The surface to be covered is a patch on a minor tail protein from a virus. Part of a helix offers small and nonpolar side chains, neighbouring strands display methionine, tryptophan, tyrosine and phenylalanine, and a loop adds another tyrosine beside positive charges. Such a patch invites nonpolar contact in its middle, and hydrogen bonds and negative charge around it. The binder is a helical miniprotein of 81 residues. Both the structures and the outcomes below are computed, with binding judged from modelled complexes, and nothing has been measured.

Target, the minor tail protein: MAVFKKTEIVDGRQFTGGAQNGTNLVQWILSGGGQAMWYSAYRKAPESIVLNRSISPLGFDKVYVGDWIIRKQDGEFIALRPQDLDSEGYEIQ

Starting binder: DEEEMSLEEILKRIAKMSKKDRAFVLAFIAIFFEIKPEDDDIDKKEFMKYFKKMLKKNAKMQGIDPEVVKVVLSLMKILLQ

A model of the two together, with the target as the first chain:
């Protein structure tokens, strides 16, 4: 059995929190043709970015401080928790 | 009155929206249910202030038509009852 590795370089950015960082990320996603919104913390709900990954009526991902947003080669934006980067095959460059 | 849209009018306006505008509306409805206050003695005024602030901020980022914002606000008033 042969094992192969194919590497693709993608743009990923970490949500570090705060209105400026959140706004910058939303604008980055919008400029790339994605859809997202930033929400400040409110009561028990933590600060988040709501990321629309699909056309499905309920296809929203929640992005919390510490999470990464990755623009895939096909142009789709996805969210990954930092602990899931390795298992999903991502390596920070 | 013209200031209060019925749910039927709201749905009609949503049906006429672009796919992008509808996605904006759906995202705000989803977050509304996630963060809506669970008890009735709270701060509906405080929640409306927060929600309206977030709505306006995100609408500005995306260049959303004020009519879309009006639809979201009208829907929120119904849901908050």
């Amino acid at each position: 059995m042969a094992v192969f590795k194919k590497t693709e370089i993608v743009d990923g950015r970490q949500f570090t929190g705060g209105a400026q960082n959140g706004t910058n990320l939303v604008q980055w996603i919008l400029s790339g043709g994605g859809q997202a919104m930033w929400y400040s913390a409110y009561r028990k709900a933590p600060e988040s970015i709501v990321l629309n990954r699909s056309i499905s009526p309920l296809g929203f991902d929640k992005v919390y401080v510490g999470d990464w947003i990755i623009r895939k080669q096909d142009g789709e934006f996805i969210a990954l928790r930092p602990q899931d980067l390795d298992s999903e095959g991502y390596e920070i460059q | 009155d013209e200031e209060e849209m019925s749910l039927e009018e709201i749905l009609k306006r949503i049906a006429k929206m672009s796919k992008k505008d509808r996605a904006f509306v759906l995202a705000f409805i989803a977050i509304f249910f996630e963060i809506k206050p669970e008890d009735d003695d709270i701060d509906k005024k405080e929640f409306m202030k927060y929600f309206k602030k977030m709505l306006k901020k995100n609408a500005k980022m995306q260049g959303i038509d004020p009519e879309v914002v009006k639809v979201v606000l009208s829907l929120m008033k119904i849901l908050l009852q």

The starting binder uses two helices. On helix 2, F24, A27 and F28 lie against the target's M37, I31 covers the target's Y39 and V50, and E34 forms a salt bridge with the target's K62. On helix 3, F47 and Y50 meet the target's Y42, and the Y50 side chain also hydrogen-bonds to the backbone of the target's S40. Further along, M54 and K57 cover the target's W38, N58 hydrogen-bonds to that residue's backbone, M61 lies against the target's T23 and V26, and Q62 hydrogen-bonds to the target's Q35 and to the backbone of its A36. Each step below is compared with the incumbent, the best design so far.

The first step combines K19A+K57F+Q62H. Swapping in these changes is predicted to leave the binder a stronger binder of the target, and all three are carried forward. K19 has no steady target contact before or after. At 57, lysine touches only the target's W38, while phenylalanine covers both W38 and A19. H62 keeps the hydrogen bond to the backbone of the target's A36 but gives up the one to Q35. An aromatic ring probably suits W38 better than a charged chain, though the step cannot divide the credit.

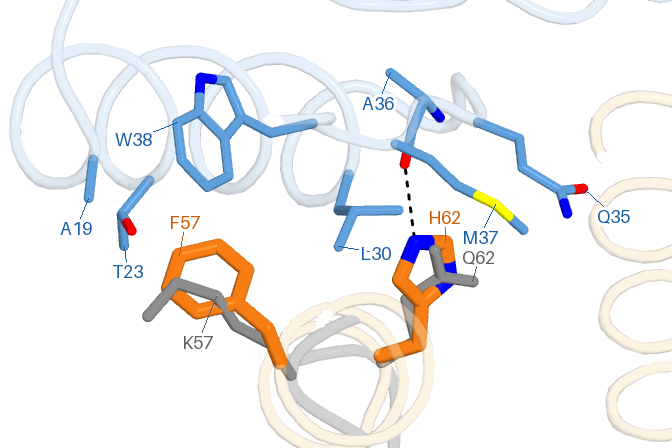
Close-up of K57F and Q62H, with the old side chains gray, the new ones orange and target residues including A19, W38, Q35 and A36 blue. Each close-up shows one of several predicted models, with close polar atoms joined by dashes; a bond that most other predictions lack is treated as absent in the text.

The next step is I35V, on helix 2. Predicted binding to the target is what is examined for this variant, and the result is parity with the incumbent, which stays. Both side chains lie against the target's Y39. Valine is slightly smaller but equally nonpolar, which likely explains how little changes, even though nearby E34 loses its packing against the target's F60 and K62.

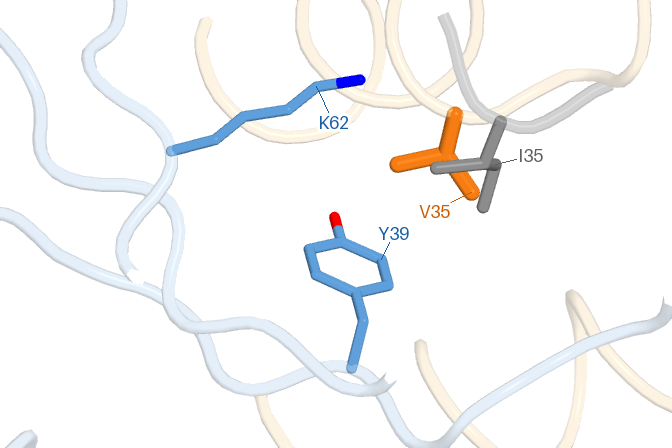
Close-up of I35V, with the target's Y39 and K62.

Four changes come together next: A23Y+A27L+A30I+F57M. In this variant, predicted recognition of the target is equal to that of the incumbent, which is kept. Y23 gains packing on the target's Q35 and P57 and a hydrogen bond to its N52, and I30 settles on L58. L27 makes only slight contact, as A27 did. M57 still covers the target's W38, but trades A19 for T23. The added contacts bring no predicted gain, and the contacts alone do not say why.

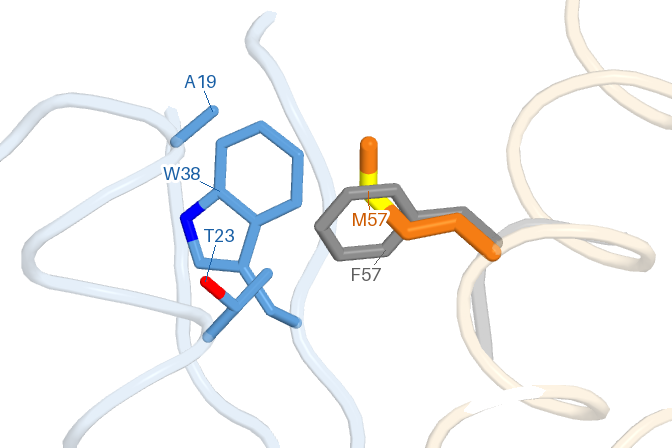
Close-up of F57M, with the target's A19, T23 and W38.

At the far end of helix 3, the step is H62F. With it in place, predicted binding falls, and the incumbent stays. Phenylalanine touches more of the target than histidine does, reaching L30, Q35, A36 and M37, yet the hydrogen bond to the backbone of A36 is gone. The likely reason is polarity: a phenylalanine side chain cannot make that bond, and the extra packing does not appear to compensate.

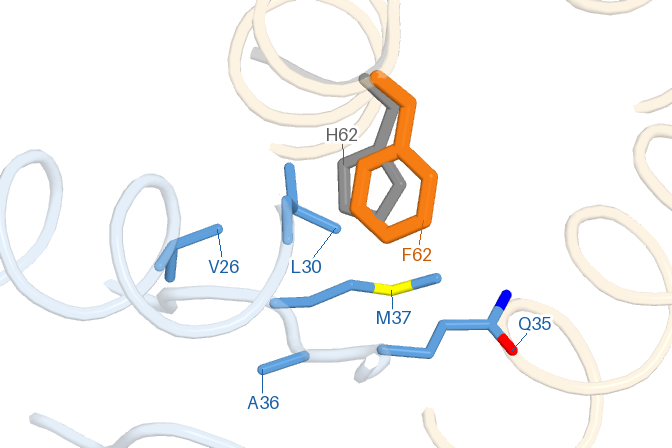
Close-up of H62F, with the target's V26, L30, Q35, A36 and M37.

Another set of four follows: A27L+P37I+Y50N+M54Y. Introducing these changes into the binder sharply decreases its predicted affinity for the target, so none is kept. In the incumbent, P37 lies against the target's Y42 and R43, Y50 holds Y42 and the backbone of S40, and M54 covers W38, Y39 and S40. The variant's modelled placement is too uncertain to read new contacts from, so the loss cannot be assigned to any one change.

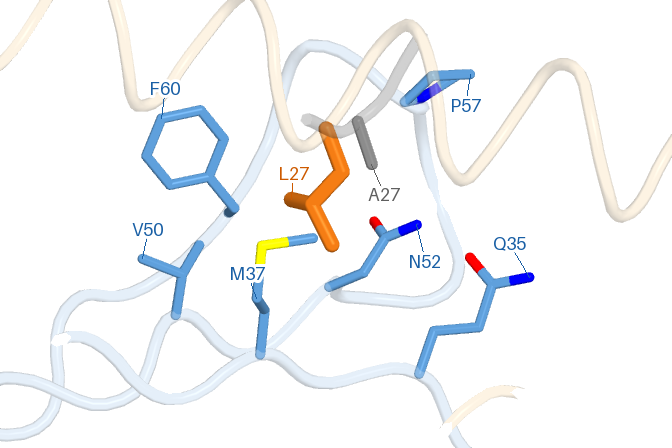
Close-up of A27L, with the target's Q35, M37, V50, N52, P57 and F60.

F57M is now tried alone. Swapping it in is predicted to leave the binder an equally good binder of the target, and the incumbent remains. Methionine keeps the contact with the target's W38 and exchanges A19 for T23, while neighbouring M61 picks up the target's Q27. Both side chains are large and nonpolar, which probably is what W38 needs here.

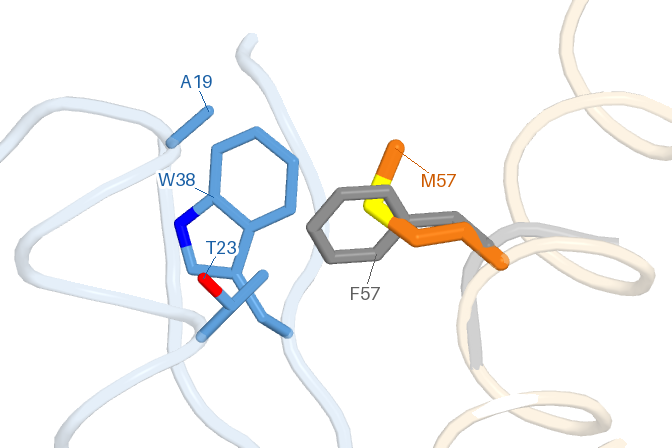
Close-up of F57M alone, with the target's A19, T23 and W38.

The next step is A27L+F28R+E34R+F47Y. Predicted binding to the target is examined for this variant, and the result is a loss relative to the incumbent, which stays. R28 keeps the target's M37 but loses Y39. R34 gains a hydrogen bond to the backbone of L58 and gives up the salt bridge with K62. Y47 still covers Y42, and L27 makes only light contact. Two positive charges repel, so arginine opposite K62 is a plausible part of the loss, but the changes are not separated.

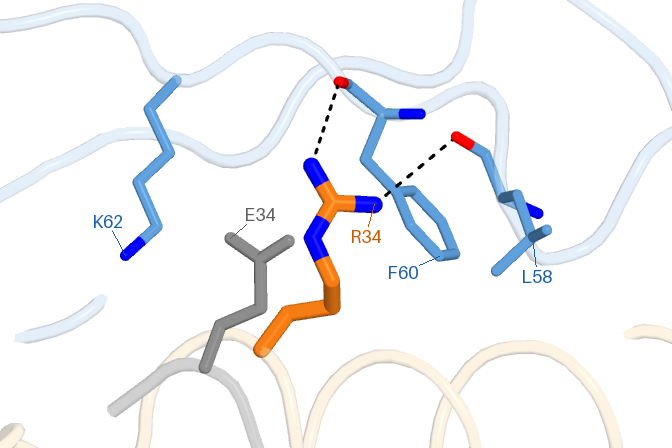
Close-up of E34R, with the target's L58, F60 and K62.

Three changes follow: F24K+I31L+E46T. In this variant, predicted recognition of the target is far poorer than in the incumbent, which is retained. F24 covers the target's M37, whereas K24 has no steady contact. L31 gains M37 but loses F60, and T46 only grazes Y42, much as E46 did. A charged lysine is a poor partner for nonpolar M37, which may account for part of the drop.

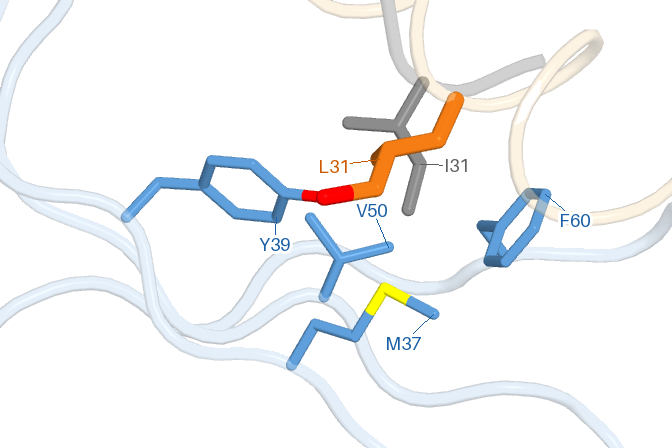
Close-up of I31L, with the target's M37, Y39, V50 and F60.

F28L is a single change in the middle of helix 2. With leucine in place, predicted binding rises, and F28L is carried forward. Leucine keeps the target's M37 but gives up Y39, so its own contacts shrink. Nearby, however, A30 now lies against the target's L58 and F60. Perhaps the smaller side chain lets this stretch of the helix sit closer.

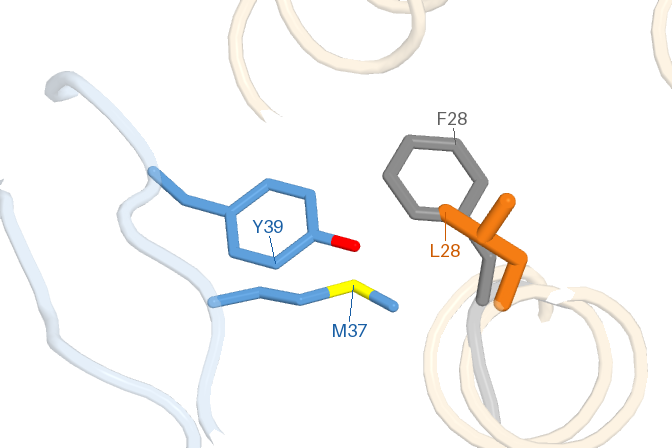
Close-up of F28L, with the target's M37 and Y39.

Next comes Y50Q, alone. Introducing it into the binder greatly decreases its predicted affinity for the target, and the incumbent stays. Tyrosine covers the target's Y42 and hydrogen-bonds to the backbone of S40. With glutamine, the model no longer places the binder with confidence. Glutamine is polar and has no aromatic ring, so it probably makes a weaker partner for Y42.

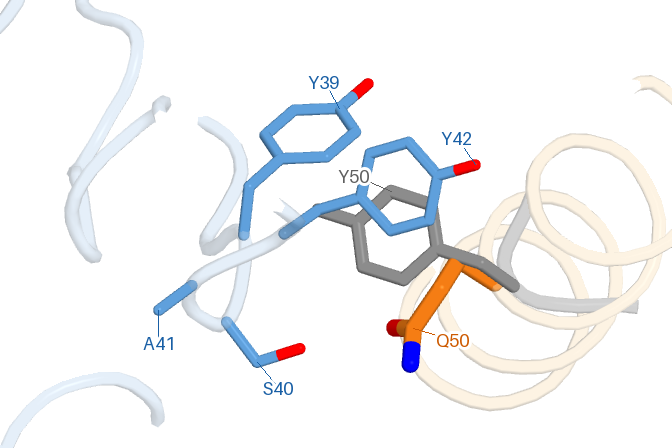
Close-up of Y50Q, laid onto the earlier design's pose, with the target's Y39, S40, A41 and Y42.

The following step is A23T+I29A+H62N. Swapping in these changes is predicted to leave the binder a weaker binder of the target, so they are dropped. T23 grazes the target's Q35 and N52, position 29 has no steady contact either way, and N62 keeps histidine's contacts with L30 and the backbone of A36. The losses lie elsewhere: A30 leaves L58, E34 no longer packs against K62, and I35 leaves Y39. The contacts do not show which change causes this.

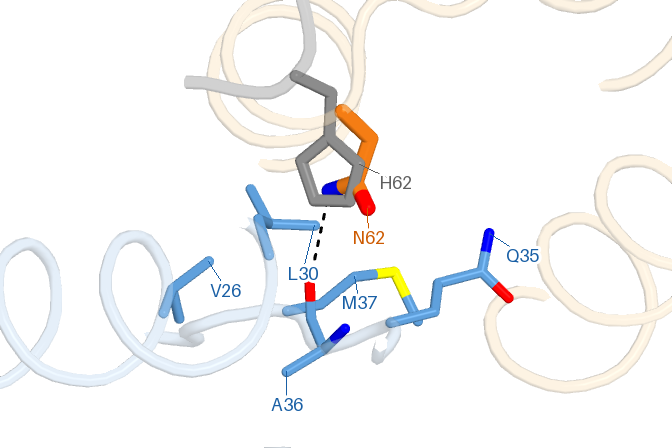
Close-up of H62N, with the target's V26, L30, Q35, A36 and M37.

Next is L28F+F47L+Y50R+F57L. Predicted binding to the target is again examined, and the result is a loss relative to the incumbent, which holds. F28 regains the target's Y39, and L57 keeps W38 while adding T23. R50 even retains tyrosine's contacts with Y42 and the backbone of S40. L47, however, loses Y42, and A30 loses both L58 and F60. Thinner nonpolar contact may contribute, but no single change can be blamed.

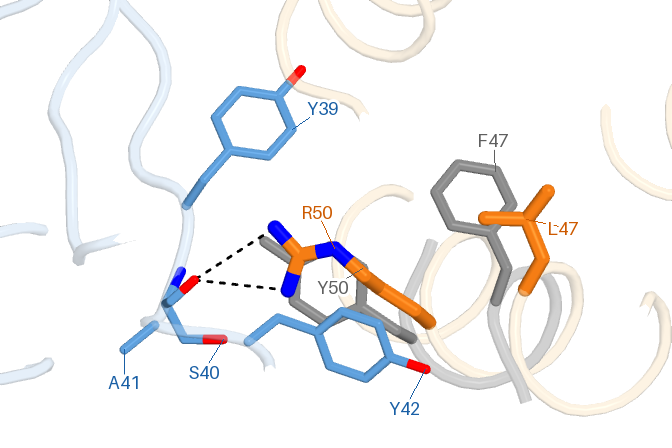
Close-up of F47L and Y50R, with the target's Y39, S40, A41 and Y42.

F24A+E46Y+F57Y come next. In this variant, predicted recognition of the target is far poorer than in the incumbent, which stays. A24 loses the target's M37. Y57 keeps W38 and adds a hydrogen bond to T23, while Y46 only skims Y42. Alanine is much smaller than phenylalanine and leaves M37 less covered, a likely contributor, though the three changes are not separated.

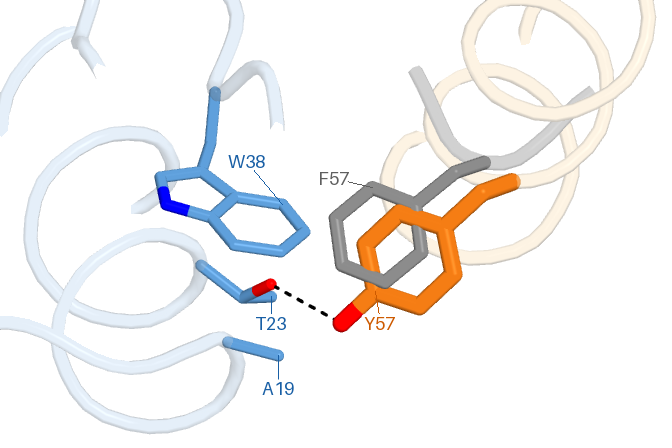
Close-up of F57Y, with the target's A19, T23 and W38.

Four changes follow: A23I+L26F+I31T+F47L. With them in place, predicted binding rises, and all four are carried forward. T31 covers the target's M37, Y39, V50 and F60 and adds a hydrogen bond to Y39. The backbones of L28 and F32 also hydrogen-bond to Y39. L47 still covers Y42, I23 merely grazes Q35, and F26 has no steady contact. Threonine's hydroxyl can form a hydrogen bond that isoleucine's side chain cannot, which may help, but the gain belongs to the set.

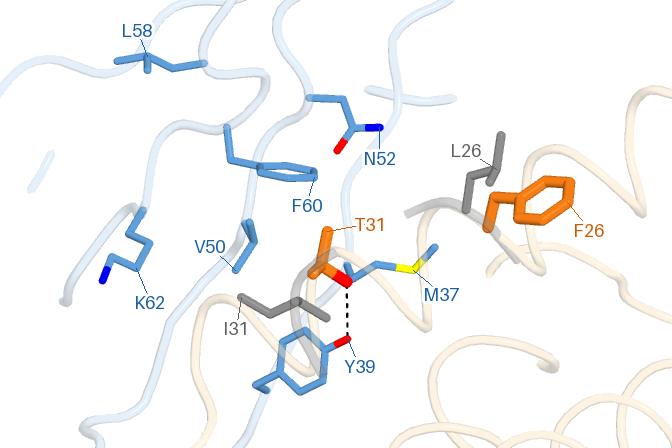
Close-up of L26F and I31T, with target residues including M37, Y39, V50 and F60.

The next step is A27N+D41E+F57I. Introducing these changes leaves the binder's predicted affinity for the target unchanged, and the incumbent stays. N27 gains packing on the target's M37, V50 and F60 and several hydrogen bonds, including ones to Y39 and N52. E41 keeps the salt bridge with R43, but the one from D39 disappears. I57 covers W38 without A19. The new polar contacts may be offset by these losses.

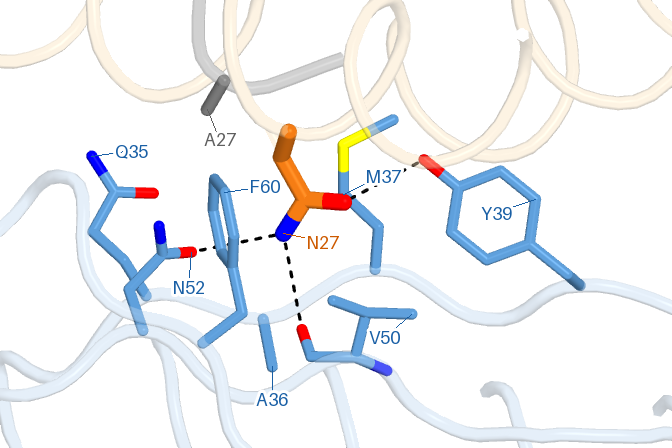
Close-up of A27N, with target residues including M37, Y39, V50, N52 and F60.

F51M is a single change on helix 3. Swapping it in is predicted to leave the binder a weaker binder of the target, so F51 is retained. Neither side chain has a steady target contact. Instead, the L28 backbone loses its hydrogen bond to the target's Y39, and T31 loses M37 and V50. The effect looks indirect, and the contacts do not reveal its cause.

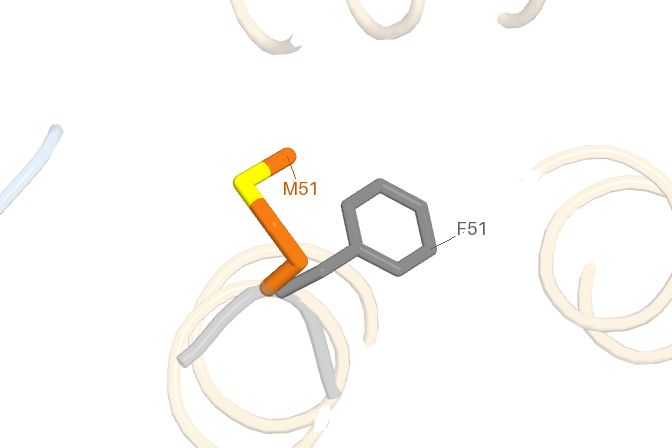
Close-up of F51M, where no target residue is close enough to be drawn.

Three changes come next: T31M+E46I+H62L. Predicted binding to the target is examined, and the result is a large loss relative to the incumbent, which stays. M31 keeps the target's Y39 and reaches K62, but loses the hydrogen bond and three packing partners. I46 loses the salt bridge with R43, and L62 loses its hydrogen bonds to Q35 and the backbone of A36. All three new side chains are nonpolar and cannot replace those polar contacts, the probable reason for the drop.

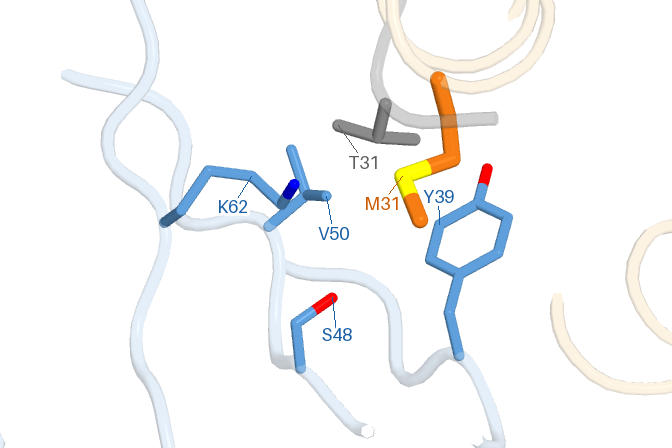
Close-up of T31M, the old binder laid onto the new pose, with the target's Y39, S48, V50 and K62.

Another three follow: I23H+E46Y+Y50A. In this variant, predicted recognition of the target is far poorer than in the incumbent, which is kept. A50 still touches the target's Y42 but loses the hydrogen bond to the backbone of S40. Y46 hydrogen-bonds to the backbone of R43 in place of the salt bridge, and H23 has no steady contact. Alanine has no polar group to replace tyrosine's hydroxyl, so position 50 probably contributes.

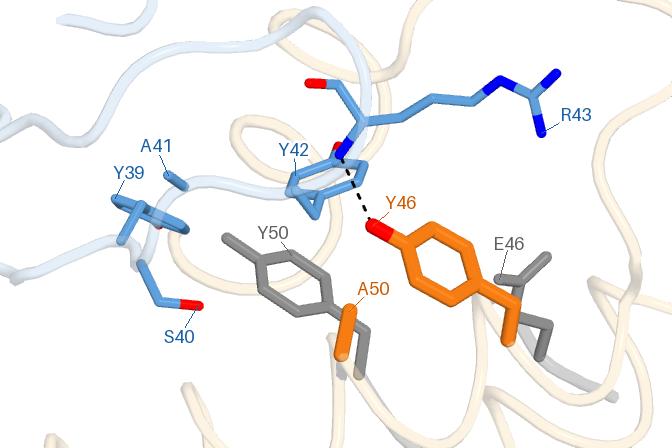
Close-up of E46Y and Y50A, with the target's Y39, S40, A41, Y42 and R43.

The next step is D41E+M61L+H62N. With these changes in place, predicted binding falls, and the incumbent stands. E41 loses the salt bridge with the target's R43. L61 keeps T23 and V26 and adds Q27. N62 holds the backbone of A36 but loses L30, M37 and the hydrogen bond to Q35. Asparagine is smaller than histidine and here covers less, a possible contributor among the three.

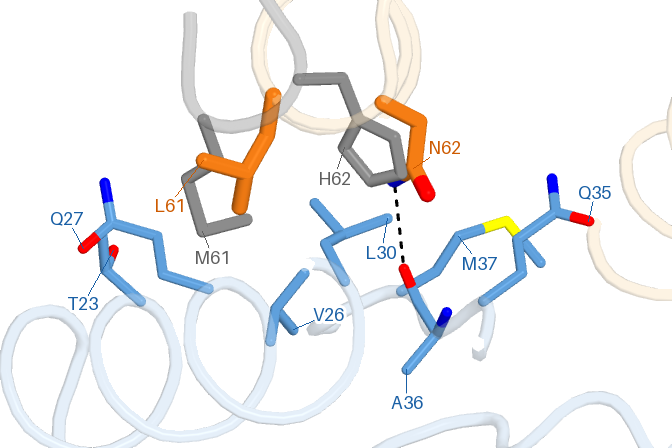
Close-up of M61L and H62N, with target residues including T23, V26, Q27, L30 and Q35.

That was the last step. The best design overall is the one reached with A23I+L26F+I31T+F47L, which also carries K19A, K57F, Q62H and F28L. It is predicted to bind far more strongly than the starting binder.

Final binder: DEEEMSLEEILKRIAKMSAKDRIFVFALIATFFEIKPEDDDIDKKELMKYFKKMLKFNAKMHGIDPEVVKVVLSLMKILLQ

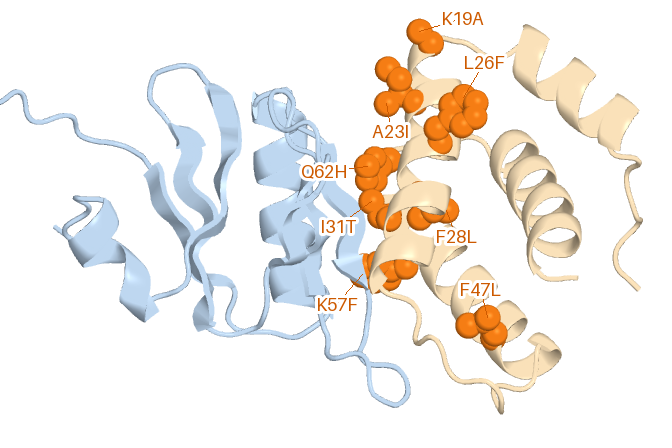
The whole final complex, with the target pale blue, the binder pale orange and the side chains that differ from the start shown as orange spheres.

What this target wants, as far as the predictions go, is a nonpolar core edged with well-placed polar groups. On helix 2, they favor a large nonpolar side chain at 24 against the target's M37, since lysine and alanine both appear only in much weaker sets. Leucine is favored over phenylalanine at 28, on the evidence of a single change. Threonine at 31 looks promising beside Y39, but it arrived with other changes. An acid at 34 suits K62, and arginine there belongs to a weaker set.

On helix 3, tyrosine at 50 is the clearest requirement: glutamine alone brings a large predicted loss, and asparagine, arginine and alanine all occur in weaker sets. Position 62 favors a side chain that can both pack and hydrogen-bond. Histidine does so, phenylalanine alone is weaker, and asparagine and leucine appear only in weaker sets. Position 57 wants nonpolar bulk against W38, where phenylalanine and methionine are predicted to be equivalent. An acid at 46 fits beside R43, and every set that replaces it falls far.

Some positions remain open. Valine is tolerated at 35, leucine at 47 appears in both stronger and weaker sets, and glutamate at 41 gives mixed results. The predictions also advise against disturbing F51, though it has no steady target contact, and against counting contacts alone: several variants gain them without any predicted gain in binding.